Side-chain preferences of a minibinder for ferredoxin-thioredoxin reductase

A loop phenylalanine, set directly beside an aspartate, marked the site studied on the target, the catalytic chain of ferredoxin-thioredoxin reductase. Variants of an 82-residue minibinder were compared at this surface. All structures and binding effects described here were computed, not measured.

Target sequence: MRKFSETYAKNTDTYFCADLSITAVVIEGLAKHKDELGAPLCPCRHYEDKKAEVAAAYWNCPCVPMRERKECHCMLFLTPENDFAGDKQEISAEEIRSTTNQYV

Starting binder: GPAERRRRIARLERMVGFMREFGQDLLRENPGQTVEDVLAVLRSLLRHNFRRLGLTRDPEFDPAAFEAELMAFFDRELRKVQ

Here is the predicted structure of the unmutated complex.
């Protein structure tokens, strides 16, 4: 999910959060959902039935709100005008690993 | 000026509302997350936006006092989810 997120941010002219700790947590959540559910279901929402949401595809990353309106509820892909946007479109595997050890 | 200050305060109020909801959702959906770790992220985002909104240059703005108030607010709100 790291390489996908970097590529998608660059292709959509969006940026990661000003605090890359958010970026790291969200990327790991997407990877976990991909491994467990077979699709990168948004990790920042509550679902009654995750398998049903995967089948509906609306919240599979990049979700419909992000594709249509550049609205990312995880703060993963932020337009430059967004108050929480940082200046980076890259995050290393080391940054993800060190950060997610803090947020177990 | 007064109009500029009013716009900055309104923008900050909207940001605080979003930050509260986002922090609560992180705790709800990630059982291993601690309130302390989420608060650290929220503090980082506050400081980023104090600079981005130009509030650190406002002589009537006390960033340390305002951060302390907002962090106490976030602490109370996040613990409601526990």
């Amino acid at each position: 999910m790291r390489k996908f997120s970097e590529t998608y941010a660059k292709n959509t002219d969006t940026y990661f959060c000003a605090d890359l700790s958010i970026t790291a947590v969200v990327i790991e959540g997407l990877a976990k959902h991909k491994d467990e559910l077979g699709a990168p279901l948004c990790p920042c929402r509550h679902y009654e039935d995750k398998k049903a949401e995967v089948a509906a595809a609306y919240w599979n990353c990049p979700c419909v709100p992000m594709r249509e309106r550049k609205e990312c509820h995880c703060m993963l892909f932020l337009t430059p005008e967004n108050d929480f946007a940082g200046d980076k479109q890259e995050i290393s595997a080391e940054e993800i690993r060190s950060t997610t050890n803090q947020y177990v | 000026g007064p109009a500029e200050r009013r716009r900055r305060i309104a923008r900050l109020e909207r940001m605080v509302g979003f930050m509260r909801e986002f922090g609560q959702d992180l705790l709800r959906e990630n059982p291993g997350q601690t309130v302390e770790d989420v608060l650290a992220v929220l503090r980082s985002l506050l400081r980023h936006n104090f600079r981005r909104l130009g509030l650190t240059r406002d002589p009537e703005f006390d960033p340390a006092a305002f951060e302390a108030e907002l962090m106490a607010f976030f602490d109370r709100e996040l613990r409601k989810v526990q």

Each round altered the template, meaning the best design so far, and was judged against it. Changed residues belong to the binder, and the partners they touched belong to the target.

Round 1. The change p.Phe18Ile replaced a ring in helix 1 that lay against target Met75 and Phe84. Predicted binding was essentially unchanged, and the template stayed. Ile18 touched only Phe84, suggesting that its contact with Met75 was dispensable.

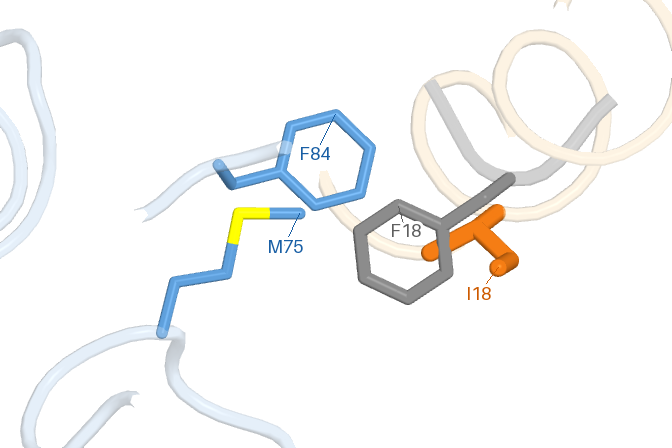
The change p.Phe18Ile, with the old side chain gray, the new one orange and target Met75 and Phe84 blue. In every panel, a dashed line is a polar contact in that particular model; the text goes by what most predictions agree on, which may be fewer bonds.

Round 2. In helix 1, p.Arg11Tyr removed an arginine that formed a salt bridge with target Asp83. The modelled interaction got weaker. The variant could not be placed reliably, so the lost charge pairing is only a tentative explanation.

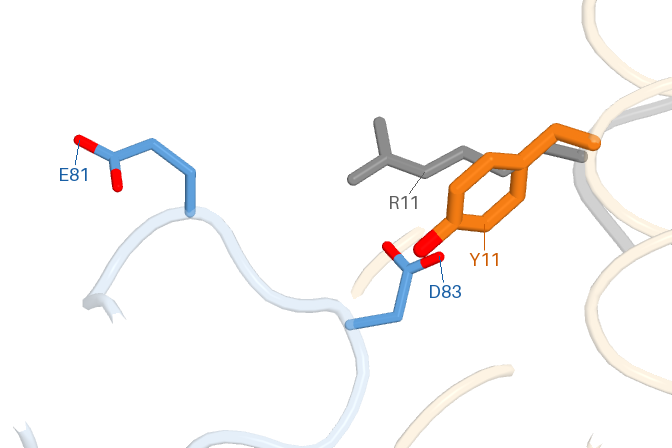
The p.Arg11Tyr variant laid onto the template's pose, near target Glu81 and Asp83.

Round 3. In helix 2, p.Val41Met lengthened a side chain that touched target Ile22. The modelled interaction became far stronger, and this variant became the template. Met41 reached Ser21 and Val25 as well, while binder Phe22, Leu26 and Leu45 gained contacts. The flexible, nonpolar methionine probably covered this hydrophobic face of the target helix more fully.

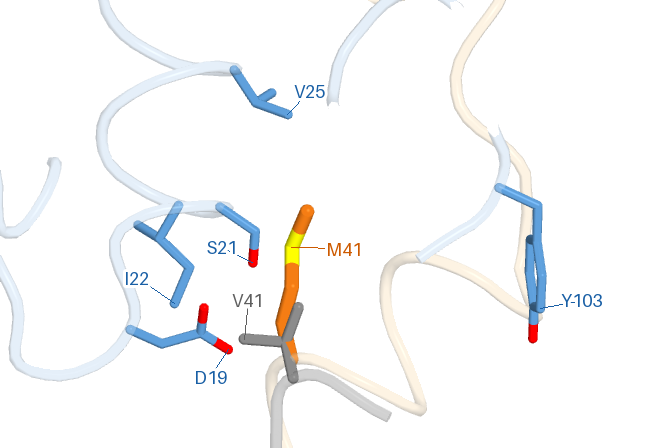
The change p.Val41Met beside target Ser21, Ile22 and Val25.

Round 4. With p.Met15Asn, an amide replaced a helix 1 methionine resting on target Asp83 and Phe84. The change was expected to help and was carried forward. Asn15 kept the Phe84 contact and hydrogen-bonded to Asp83, plausibly suiting that carboxylate better. Nearby, binder Arg52 traded its salt bridge for hydrogen bonds to the target backbone.

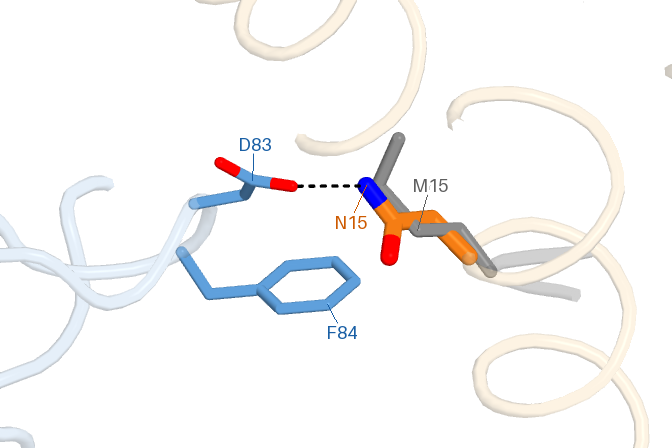
The change p.Met15Asn beside target Asp83 and Phe84.

Round 5. The combination p.Asn15Asp + p.Phe18Arg + p.Glu29Asp altered the amide bonded to target Asp83, the ring on Met75 and Phe84, and a glutamate touching Arg45, His46 and Lys50. The modelled interaction weakened. Arg18 lost Met75, and Asp29 shifted to Pro43 while keeping the Lys50 salt bridge. Asp15 brought negative charge close to Asp83, a likely penalty that was not tested alone.

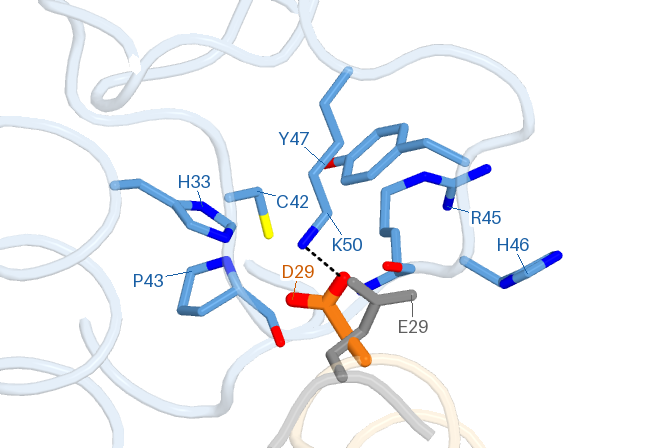
The change p.Glu29Asp among target Pro43, Arg45, His46 and Lys50.

Round 6. Next came p.Phe22Tyr + p.Leu45Val + p.Leu53Met. Binder Phe22 had nestled among target Ile22, Cys44, Cys74 and Met75; Leu45 touched Ile22, Met75 and Phe84; Leu53 grazed Asp83. The set was expected to hurt badly. Tyr22 added a hydrogen bond to the Cys74 backbone, Val45 retained only Phe84, and Met53 remained peripheral. Lost packing or the cost of burying a hydroxyl could have been responsible.

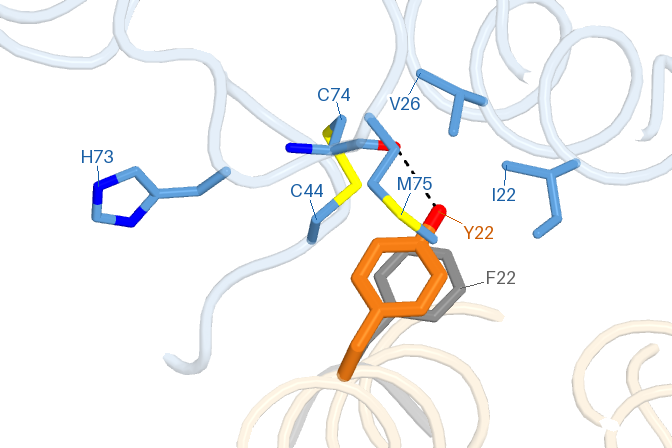
The change p.Phe22Tyr among target Ile22, Cys44, Cys74 and Met75.

Round 7. The set p.Phe18Ile + p.Glu29Ala + p.Asp37Ala replaced the ring on target Met75 and Phe84, the glutamate at Arg45, His46 and Lys50, and an aspartate without a steady partner. The modelled interaction strengthened, and all three changes entered the template. Ile18 touched Phe84, Ala29 met Cys44 and Arg45, and Ala37 lay against Tyr103. Since p.Phe18Ile alone had been neutral, the gain probably involved one or both alanines, which may have allowed closer packing.

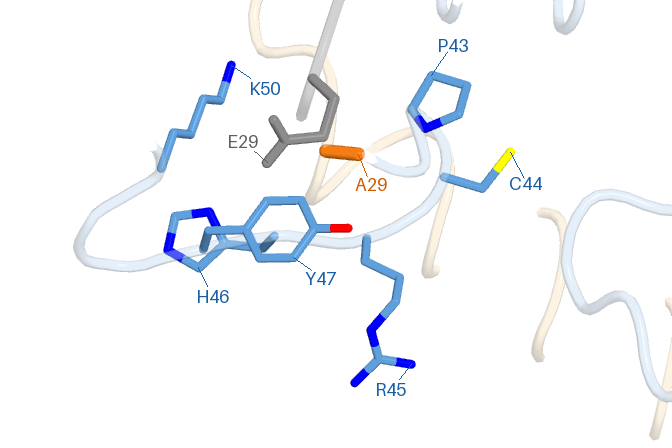
The change p.Glu29Ala near target Cys44, Arg45, His46 and Lys50.

Round 8. In helix 1, p.Met19Glu put an acid where methionine touched target Phe84. This made little predicted difference and was not retained. Glu19 still met the ring, perhaps through the nonpolar part of its side chain.

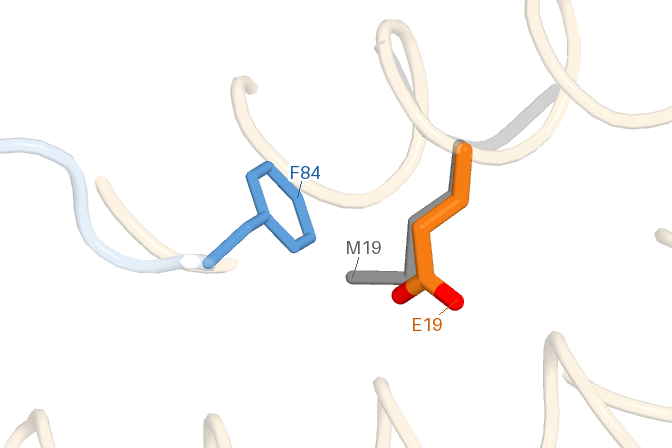
The change p.Met19Glu beside target Phe84.

Round 9. The change p.Phe22Leu removed the helix 1 ring lying against target Ile22, Cys74 and Met75. A weaker modelled interaction followed. Leu22 kept those partners, but binder Leu26 and Ala29 lost their contacts with the target's Cys44–Arg45 loop. The larger, flat ring may have seated this stretch of helix better.

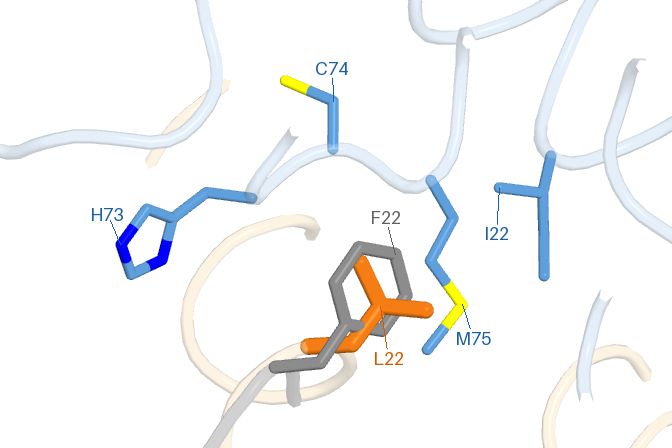
The change p.Phe22Leu among target Ile22, Cys74 and Met75.

Round 10. The changes p.Arg11Gln + p.Ile18Arg + p.Met41Leu affected, respectively, the salt bridge to target Asp83, a contact with Phe84, and packing against Ile22, Val25 and Tyr103. Predicted binding held level, so the template stood. Gln11 hydrogen-bonded to Asp83, Arg18 bonded to the His73 backbone while touching Met75 and Phe84, and Leu41 exchanged Val25 for Ser21. Each may have been an adequate substitute, or gains may have offset losses.

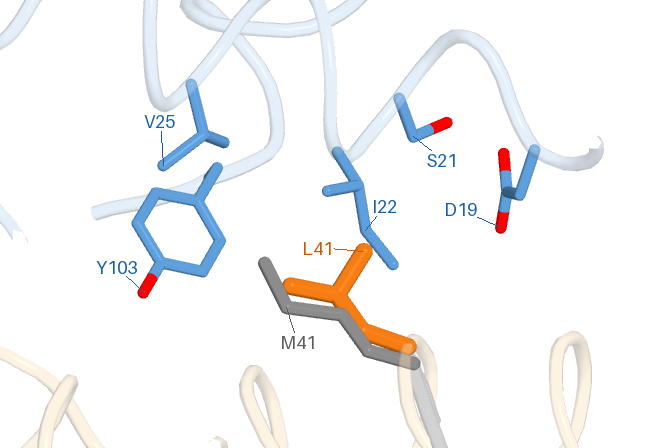
The change p.Met41Leu near target Ser21, Ile22, Val25 and Tyr103.

Round 11. In p.Gln33Leu + p.Asn49Leu + p.Arg57Glu, the outgoing glutamine had brushed target Tyr103, the asparagine had skimmed Asp83 and Phe84, and the arginine had no lasting partner. The modelled interaction scarcely moved, and none was kept. Both leucines settled more firmly against the same partners, while Glu57 stayed free. The added contacts brought no evident net benefit.

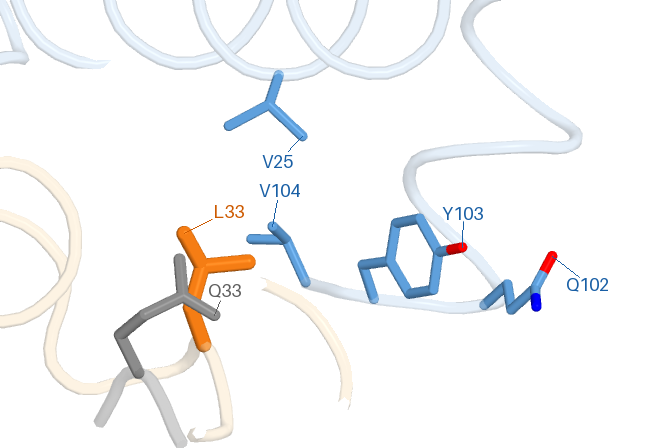
The change p.Gln33Leu near target Val25 and Tyr103.

Round 12. With p.Phe22Thr, a small polar residue replaced the ring against target Ile22, Cys74 and Met75. This was expected to hurt. Thr22 reached only Met75, probably leaving the hydrophobic patch underfilled.

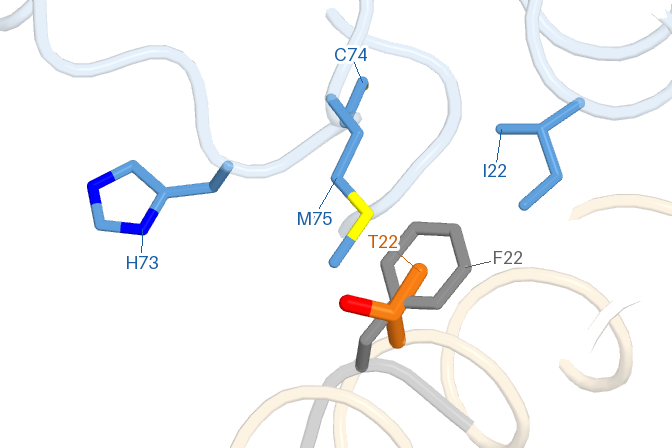
The change p.Phe22Thr among target Ile22, Cys74 and Met75.

Round 13. The change p.Phe22His put a polar ring in place of the phenyl group touching those same target residues. The modelled interaction was weaker. His22 hydrogen-bonded to the His73 backbone and kept Cys74 and Met75, but lost Ile22. The new bond apparently did not repay the lost nonpolar packing.

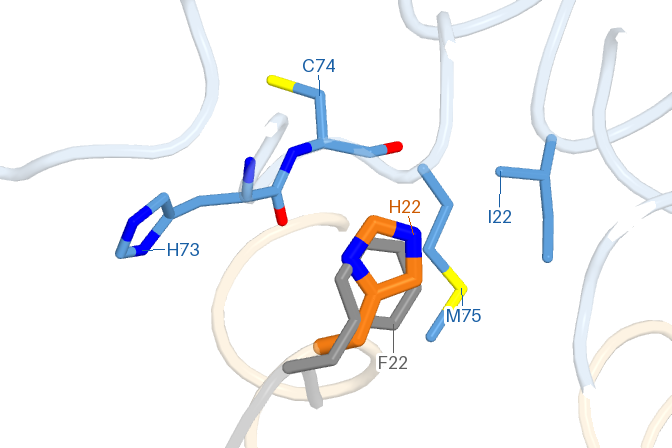
The change p.Phe22His among target Ile22, His73, Cys74 and Met75.

Round 14. The change p.Asn15Tyr enlarged the residue that hydrogen-bonded to target Asp83 and touched Phe84. The modelled interaction weakened sharply. Tyr15 kept both partners, so its own contacts did not explain the result. Binder Arg52 lost hydrogen bonds to the Glu81 and Ala85 backbone, hinting that the added bulk disturbed the fit against this loop.

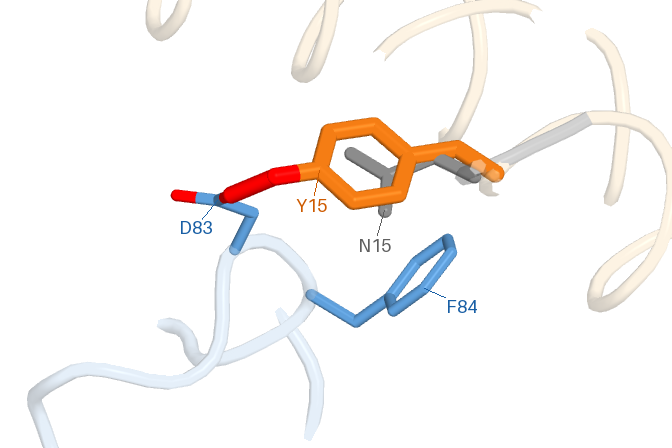
The change p.Asn15Tyr beside target Asp83 and Phe84.

Round 15. The combination p.Ala29Phe + p.Ala37Trp + p.Arg52Asn replaced one alanine on target Cys44 and Arg45, another on Tyr103, and an arginine that paired with Asp83 and bonded to the backbone of Pro80, Glu81, Asn82 and Ala85. It was expected to hurt greatly. Phe29 met Arg45 and His46, and Trp37 spread onto Ser21, Val25 and Thr99, but Asn52 bonded only to the Asp83 backbone. Loss of the arginine's network was a plausible cause, though inseparable from the effect of the bulky rings.

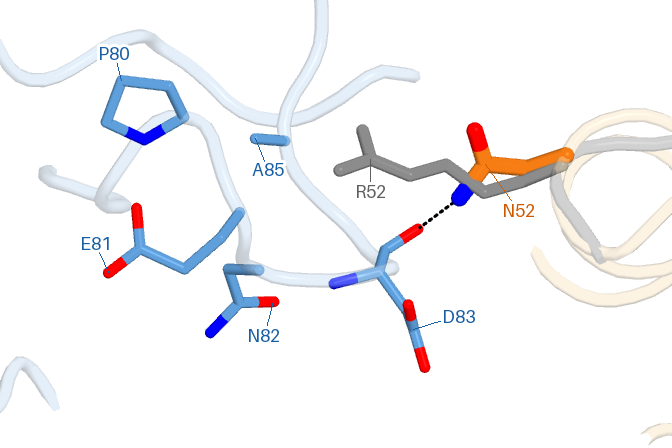
The change p.Arg52Asn beside target Pro80, Glu81, Asn82, Asp83 and Ala85.

Round 16. In helix 2, p.Leu53Asn replaced a leucine that only grazed target Asp83. The modelled interaction got weaker. Asn53 had no steady partner, and the interface offered little explanation; asparagine may have supported the helix less well.

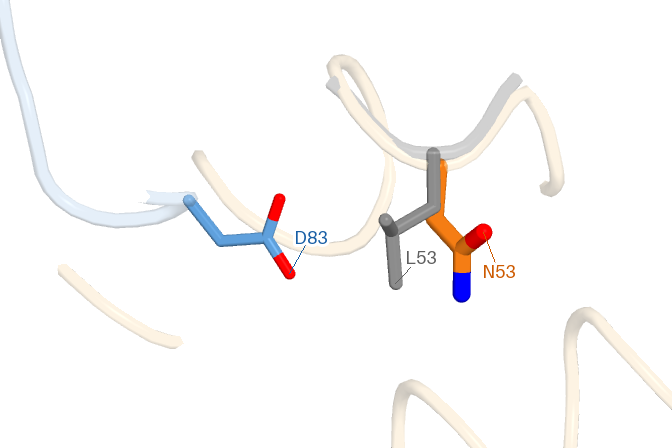
The change p.Leu53Asn near target Asp83.

Round 17. The change p.Gln33Ile altered a loop residue in marginal contact with target Tyr103. It was expected neither to help nor to hurt, and was not adopted. Ile33 only brushed Val25 and Tyr103, consistent with a tolerant position at the rim.

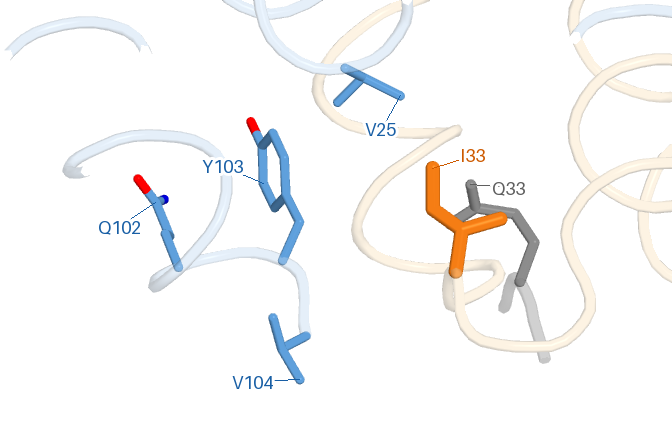
The change p.Gln33Ile near target Val25 and Tyr103.

The best design overall was the template from round 7, carrying p.Met15Asn + p.Phe18Ile + p.Glu29Ala + p.Asp37Ala + p.Val41Met. Its modelled interaction was far stronger than that of the starting binder, and its interface was predicted with confidence.

Final binder: GPAERRRRIARLERNVGIMREFGQDLLRANPGQTVEAVLAMLRSLLRHNFRRLGLTRDPEFDPAAFEAELMAFFDRELRKVQ

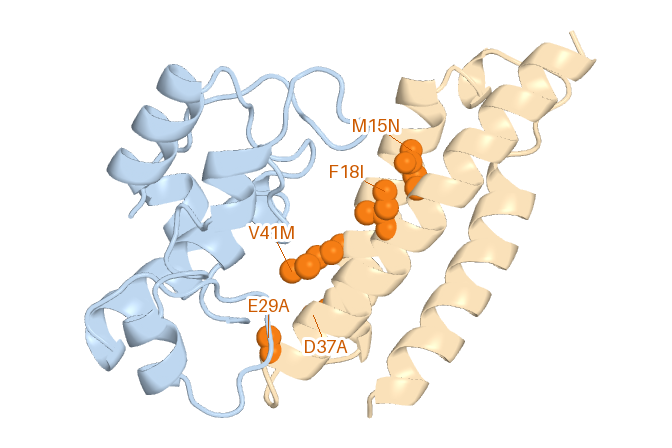
The final complex, with the target pale blue, the binder pale orange and side chains differing from the start as orange spheres.

Taken together, the predictions favored a hydrophobic center with polar partners for the target's Asp83 loop. At the center, they preferred phenylalanine at binder position 22, against target Ile22, Cys74 and Met75, and a long nonpolar residue at 41, with binder Leu45 packing alongside. At the loop, they favored a compact, neutral hydrogen-bonding residue at binder position 15, with arginines retained at 11 and 52. Alanines at 29 and 37 were favored as part of a combination, while positions 18, 19 and 33 tolerated substitution. The predictions argued against smaller or more polar residues at 22, tyrosine at 11 or 15, and asparagine at 53. On the less certain evidence of combined changes, they also disfavored an acid at 15, shorter side chains at 45 or 52, and large rings at 29 and 37.